The target was the glycosyl hydrolase family 32 C-terminal domain-containing protein from Emticicia, possibly a single domain of it, and the binder was a 69-residue minibinder. All structures and changes in binding described here were predicted, not measured.

Target sequence: MEGLSLEGDNGMTWRNESVPYVIEIAFESDGASDLGVKVLLKSNTNQEAIVGYNFGNEQLYLNTINAGKTNLPDALGLFTTPLKVLRGRVKLYVFVQKNLIEVFANDGEGFLSSQVFPEENSFDWQIFTVGKASVGQLGVYELRK

Starting design: MKYIVLIIDEDDEILEADGVYDDEQKARDAAEELAKDPEYARFNPEDLTVAIEHDGNIIYLVVYELVKV

A model of the two together, with the target as the first chain:
């Protein structure tokens, strides 16, 4: 899926039932304030883990506040790291596995990690933007040894 | 082809991922560089991957291929 232009949530939902997997996605902003992916979605729940970039404060973020339930203090939260981007370009590798999300942005210039505690069958994910952007490259990968 | 370096435990549970590389040898070199840390060198790295002690457990650094679906 290359050359896709987005403005806001387009309603498309993707599904991968086999973990772990990796989402590769390259964005170019055309005025978007935020862009990224939401993973660990499940129908009829508010569960999500959000991987995104905010152009206003120049932060890569991983928001796992709603990525399940746990008694461990501080395991879920909003994690951020500064990331300078050129020409509005953000490329993400999002590693999704049973209890871990990891994000590699712009060839390793940004990195975030969080434990997650999703319900069973949390297989859905979505692309999002706040404002206008395009997707130049999109791939979903499974692991083979 | 793309490759990812994983850190897994004795029960094959994935503890973390340590980068995505566009060449298998680059991924293996990255795993070997991590294993050269003096702390890790005390643990016999003769396995297919490097075995290191982490909080009293053995962990492995393993290179996987990413296969597009």
């Amino acid at each position: 899926m290359e050359g896709l232009s987005l403005e806001g949530d387009n309603g498309m939902t993707w599904r991968n039932e086999s973990v772990p997997y990796v989402i590769e996605i390259a964005f170019e902003s055309d005025g978007a304030s935020d862009l990224g992916v939401k993973v660990l979605l499940k129908s009829n729940t508010n569960q999500e883990a959000i991987v995104g970039y905010n152009f206003g404060n120049e932060q890569l973020y991983l928001n796992t506040i709603n990525a399940g339930k746990t008694n461990l203090p501080d395991a879920l939260g909003l994690f951020t790291t500064p990331l300078k981007v050129l020409r509005g370009r953000v490329k993400l590798y999002v590693f999704v596995q049973k209890n871990l999300i990891e994000v590699f942005a712009n060839d390793g210039e940004g990195f975030l990690s969080s434990q997650v505690f999703p319900e069973e069958n949390s297989f859905d994910w979505q692309i999002f933007t706040v404002g206008k952007a395009s997707v130049g490259q999109l791939g979903v990968y499974e692991l083979r040894k | 082809m793309k490759y990812i370096v994983l850190i897994i435990d004795e029960d094959d549970e994935i503890l973390e991922a340590d980068g995505v590389y566009d060449d298998e040898q680059k991924a293996r070199d990255a795993a070997e560089e991590l294993a050269k840390d003096p702390e890790y060198a005390r643990f016999n790295p003769e396995d297919l991957t490097v075995a290191i002690e982490h909080d009293g457990n053995i962990i492995y650094l393993v290179v996987y291929e990413l296969v597009k679906v």

Binder strand 4 paired with the target's last strand, with E65, V67 and V69 making backbone hydrogen bonds to target R144, E142 and V140, respectively. Binder I4, L6, I14, A17, V20 and L66 covered a largely hydrophobic face comprising target V22, Y93, F95, F104, Y141 and L143. Binder K2 formed a salt bridge with target E24 and a hydrogen bond with target Y93. Each mutant was made from, and compared with, the best design so far, termed the parent.

## Mutant 1: V62M

Relative to the parent, V62M gave a predicted binder of about equal strength. Both valine and methionine at this strand 4 position rested against target K145, so the longer chain found no new partner. The mutation was not kept.

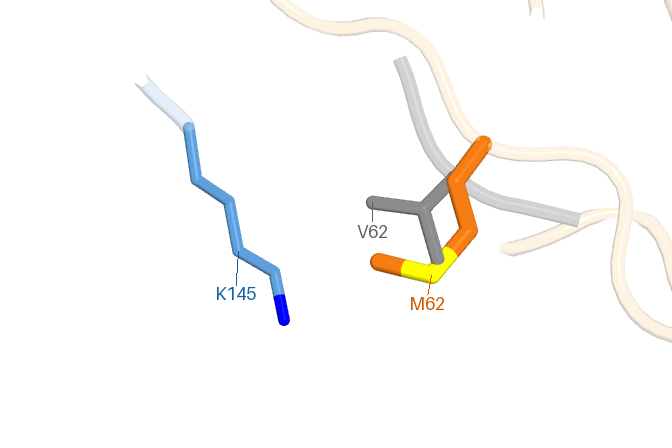
V62M beside target K145, with the old side chain in gray, the new one in orange and target residues in blue. In every panel, a dashed line is a polar contact in that particular model; the text counts only contacts that most of the models share.

## Mutant 2: V63R

With V63R, predicted binding got worse. V63, on strand 4, had no persistent contact with the target, and the mutant could not be placed reliably. The contacts did not explain the loss, although arginine may have disturbed the binder's own fold.

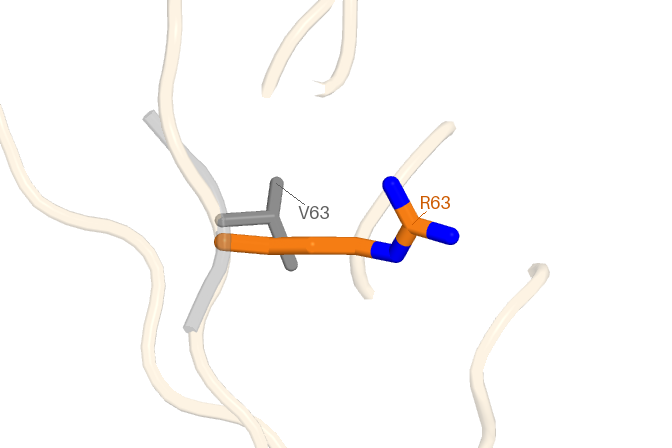
V63R, with no target residue near enough to be drawn.

## Mutant 3: Y64D+E65D+K68F

Y64D+E65D+K68F was flagged for a large loss of predicted affinity. In the parent's strand 4, Y64 lay against target L143, R144 and K145, E65 formed a salt bridge with target R144, and K68 touched target Y141. The mutant's placement was uncertain. The short aspartates may have sacrificed packing and reach, but no mutation was tested alone.

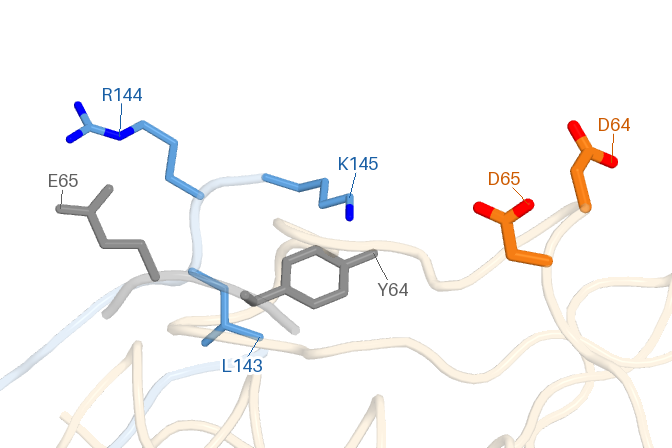
Y64D and E65D, laid onto the parent's pose, with target L143, R144 and K145.

## Mutant 4: E13D

E13D produced a binder predicted to be equivalent to the parent and was not retained. Neither acid engaged the target steadily from this loop, consistent with tolerance of a shorter side chain.

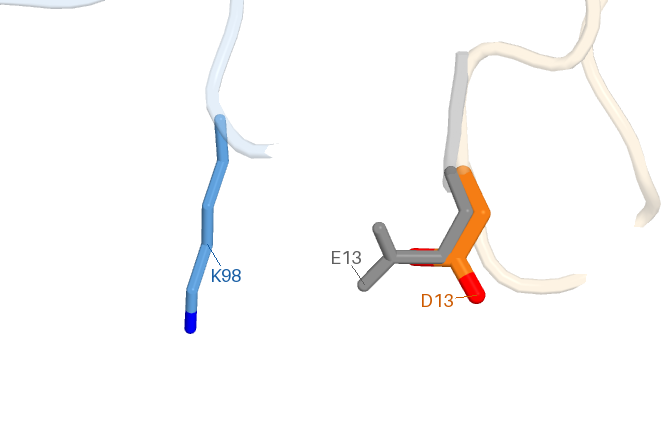
E13D with target K98.

## Mutant 5: A17Q+Y64F

For A17Q+Y64F, modelled binding weakened. A17, on strand 2, had nestled against target F95 and F104 and made a backbone hydrogen bond with target E102. No dependable pose emerged for the mutant. Glutamine may have been too large for that aromatic patch, although Y64 lost its hydroxyl at the same time.

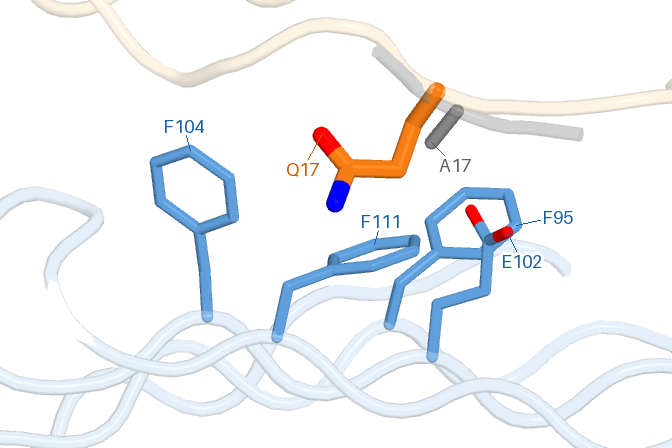
A17Q with target F95, E102, F104 and F111.

## Mutant 6: L6Y

L6Y registered as a loss in predicted affinity. The strand 1 leucine had contacted target F95 and L143, whereas the mutant's binding mode was unresolved. A bulkier ring with a polar tip plausibly fitted this hydrophobic site poorly.

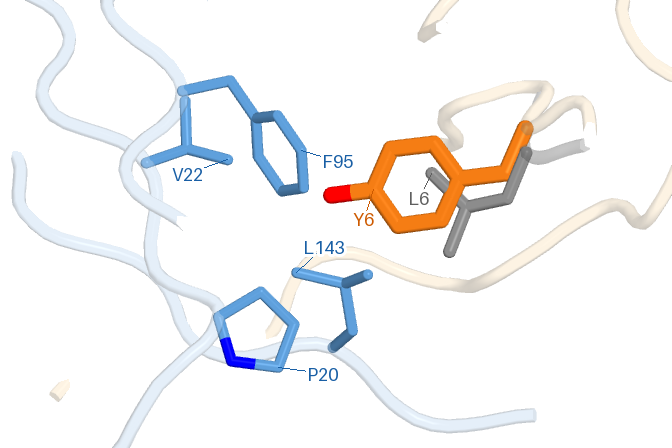
L6Y with target P20, V22, F95 and L143.

## Mutant 7: E16N+D18L

Compared with the parent, E16N+D18L made a better predicted binder and was carried forward. On strand 2, E16 had only grazed target L100 and E102, whereas N16 hydrogen-bonded to E102. Binder position 18 remained marginal to target F104, and binder K2 gained packing against target E24. Replacing an acid near E102 with a neutral donor probably helped, but the two mutations were not separated.

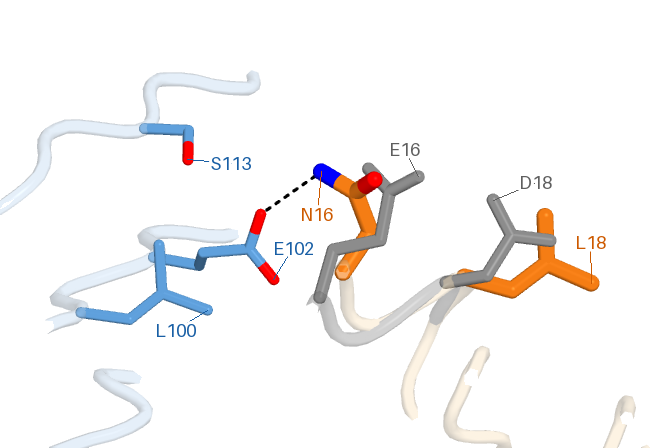
E16N and D18L with target L100, E102 and S113.

## Mutant 8: G19V+V69L

With G19V+V69L, computed binding became much worse. V19 on strand 2 pressed against target F104, which glycine had hardly reached, and the terminal L69 kept its backbone pairing while adding target Y141. However, binder K2 lost packing with target E24 and Y93, as did binder I4 with target F95. The added bulk may have displaced strand 1.

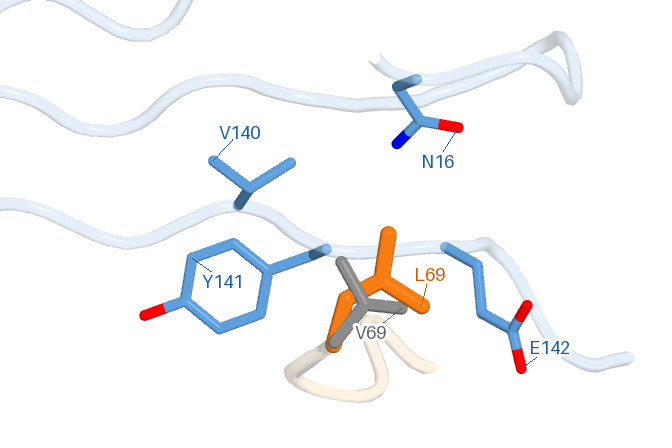
V69L with target N16, V140, Y141 and E142.

## Mutant 9: E53D

E53D brought a predicted affinity gain and became the parent. Neither residue at this strand 3 position held a contact with the target. Among shifts elsewhere, binder V20 gained packing with target F104, while binder L6 lost it with target F95. Any benefit was presumably indirect, and the contacts did not establish its cause.

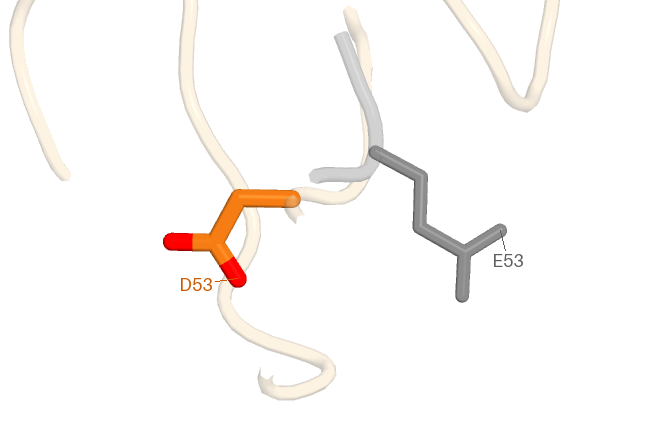
E53D, with the old binder laid onto the new pose and no target residue close enough to show.

## Mutant 10: K68R

K68R left the design comparable to its parent in predicted binding and was not adopted. Arginine preserved the contact with target Y141 and added a hydrogen bond to the backbone of target L138, which was apparently insufficient on its own.

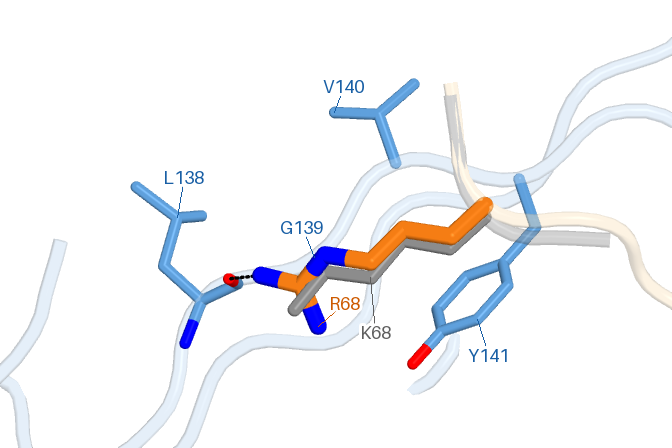
K68R with target L138, G139, V140 and Y141.

## Mutant 11: G19A+L66M+K68Y

In the case of G19A+L66M+K68Y, predicted binding declined. On strand 4, M66 traded target L143 for Y93, and Y68 stayed against target Y141. Binder A19 made no stable contact. Binder I14 gained target P20, but I4 and V20 lost target F95 and F104, respectively, suggesting a looser hydrophobic interface.

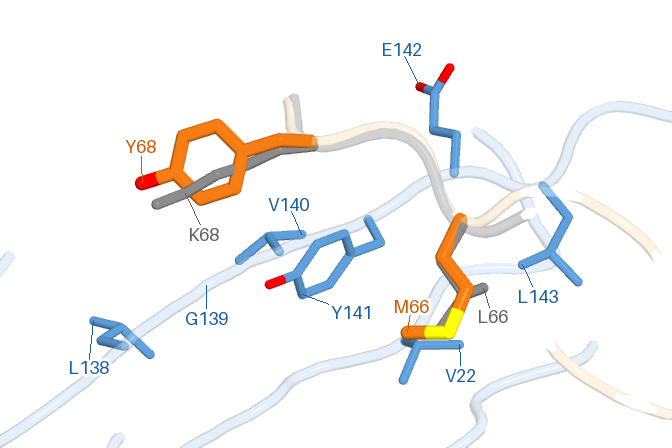
L66M and K68Y with target V22 and L138 through L143.

## Mutant 12: N16E+F43P+Y64F

N16E+F43P+Y64F was flagged for lower predicted affinity. Restoring glutamate at binder position 16 removed the hydrogen bond to target E102, and binder V20 lost target F104. F64 kept the tyrosine's packing partners, and loop position 43 stayed off the interface. The lost hydrogen bond was a plausible cause, though the other mutations could have contributed.

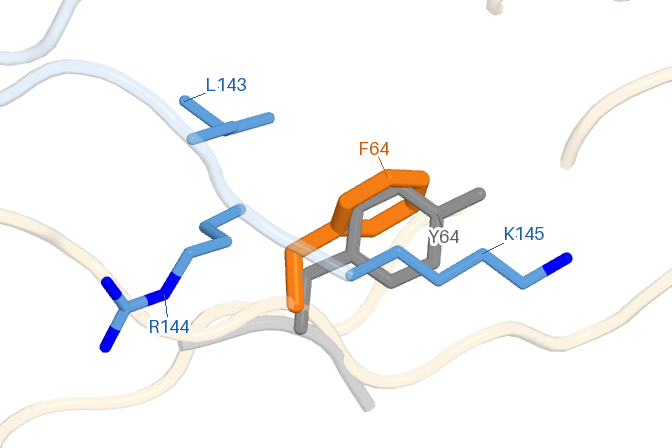
Y64F with target L143, R144 and K145.

## Mutant 13: V20I

Relative to the parent, V20I gave an equivalent binder in the prediction and was set aside. The larger strand 2 side chain retained target Y93 and F104 and also reached target V22, without evident benefit.

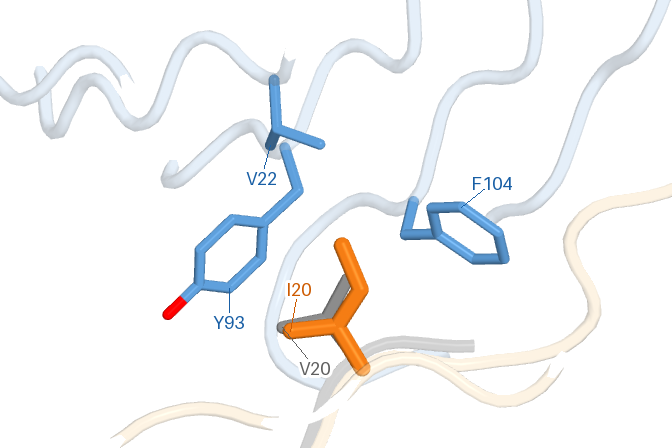
V20I with target V22, Y93 and F104.

## Mutant 14: G19E+V20I+Y64R

With G19E+V20I+Y64R, binding was expected to weaken. R64 kept target L143 but lost R144 and K145, perhaps through charge repulsion. E19 only skimmed target F104, D107 and G108, I20 exchanged target F104 for V22, and binder I4 lost target L143. Because V20I alone was tolerated, the charged substitutions were the likelier causes.

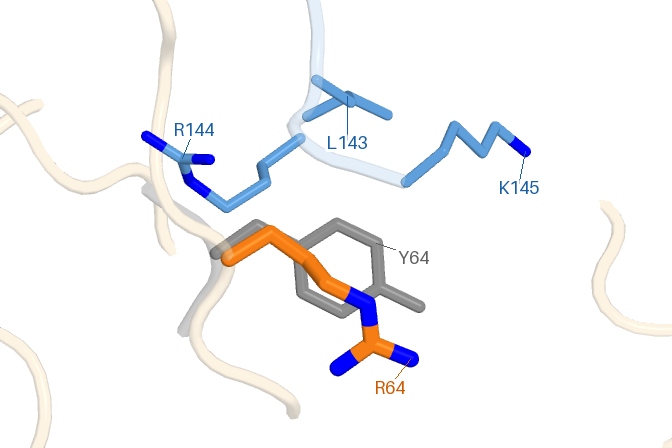
Y64R with target L143, R144 and K145.

## Mutant 15: V20I+L61F+K68R

V20I+L61F+K68R showed a gain in computed affinity and became the parent. I20 lay against target Y93 and F104, as valine had, and R68 again hydrogen-bonded to the backbone of target L138. Position 61 on strand 4 had no lasting target contact before or after. Since V20I and K68R were each neutral alone, small effects may have added up, or F61 may have acted through the binder's fold.

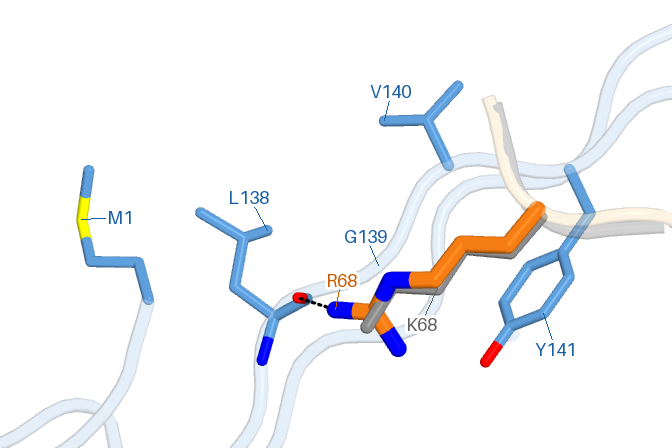
K68R with target M1, L138, G139, V140 and Y141.

## Mutant 16: N16Q+L18N+V67Q

N16Q+L18N+V67Q made a poorer predicted binder than the parent. Q16 lacked the hydrogen bond to target E102, suggesting that amide length mattered, while binder positions 18 and 67 kept their previous contacts. Also lost were binder I4's packing with target L143, binder I14's backbone hydrogen bond with target Q97, and a salt bridge that the parent's D12 made with target K145.

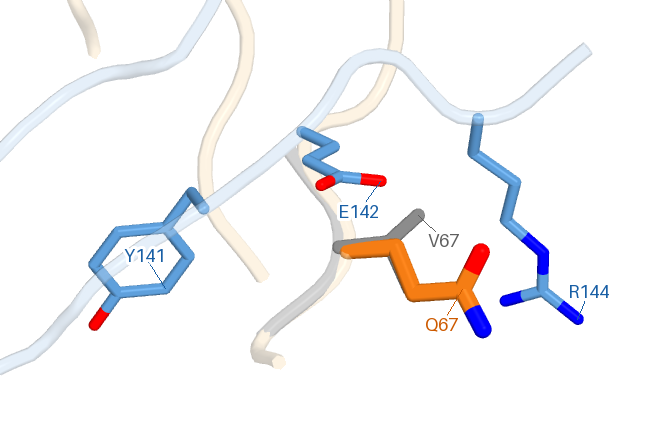
V67Q with target Y141, E142 and R144.

## Mutant 17: R28E

With R28E, predicted binding stayed about where it was, and the parent was retained. This helix 1 position lay off the interface in both designs, which probably explained why charge reversal was tolerated.

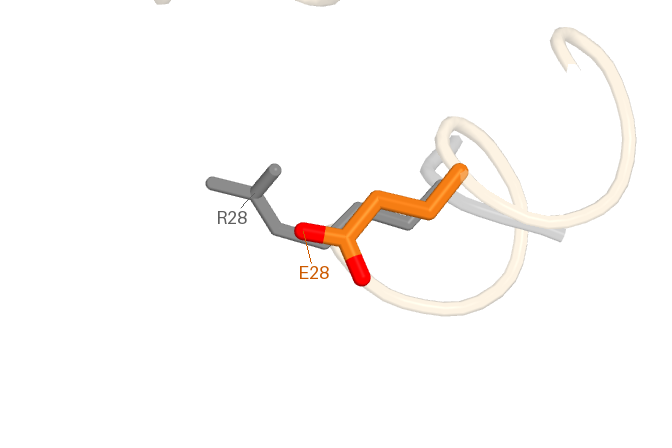
R28E, with no target residue within drawing range.

## Mutant 18: K2Y+L18Y+R68Q

K2Y+L18Y+R68Q incurred a large predicted affinity loss. Y2 hydrogen-bonded to target E24 and Y93 but could not replace the salt bridge to E24. Q68 lost the bond to the target L138 backbone, and Y18 still only brushed target F104. Losing the two basic side chains may have outweighed any relief from separating like charges at binder K2 and target K91.

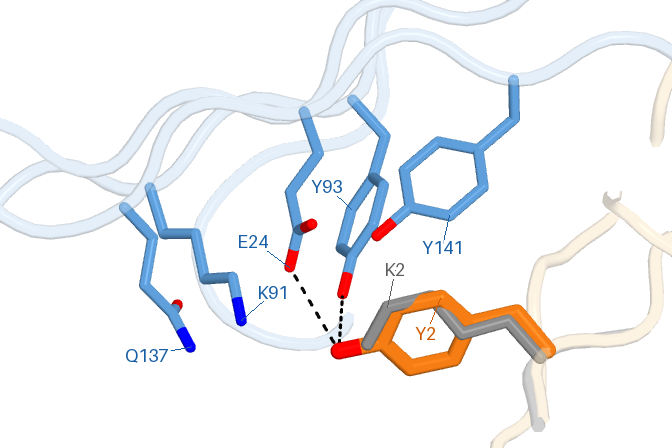
K2Y with target E24, K91, Y93, Q137 and Y141.

## Mutant 19: N16E+L18D+R68E

Against the parent, N16E+L18D+R68E gave a far poorer predicted binder. E16 put a negative charge beside target E102 in place of a hydrogen bond, and D18 also approached E102. E68 kept target Y141 but lost the bond to L138. Binder L6 and V62 regained packing with target F95 and K145, respectively, while binder D12 lost its salt bridge. Repulsion around E102 probably contributed.

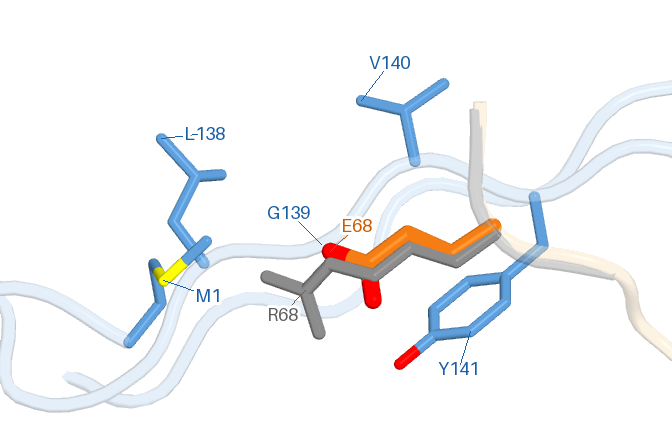
R68E with target M1, L138, G139, V140 and Y141.

## Final design and target preferences

The best design was mutant 15, which carried E16N+D18L+V20I+E53D+L61F+K68R relative to the starting design and was predicted to bind far better, with a confidently modelled interface.

Final sequence: MKYIVLIIDEDDEILNALGIYDDEQKARDAAEELAKDPEYARFNPEDLTVAIDHDGNIIYFVVYELVRV

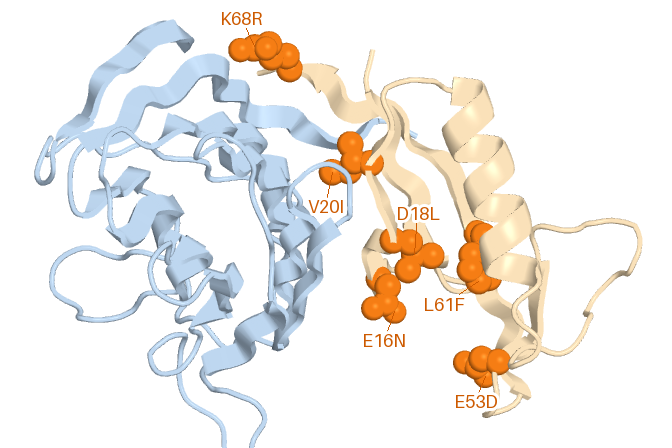
The final complex, with the target in pale blue, the binder in pale orange and side chains that differ from the start as orange spheres.

The predictions favored a binder that paired its strand 4 backbone with target V140, E142 and R144 and covered the adjoining hydrophobic face. That face was served by aliphatic binder residues: I4, L6, I14, L66, a small A17, and valine or isoleucine at 20. An aromatic residue at binder position 64 lay along target L143 to K145.

The favored polar partners were binder K2 for target E24, N16 for target E102, E65 for target R144 and D12 for target K145. Binder R68 reached the target L138 backbone, although a gain appeared only together with I20 and F61. Binder D53 was favored without a direct contact.

The predictions argued against tyrosine at binder position 6 and arginine at 63. On the less direct evidence of combined mutations, they also disfavored acids near target E102, replacement of binder K2, A17 or G19, and either charge at position 64. Added contacts did not by themselves improve predicted binding, particularly when existing packing around target F95 and L143 was lost.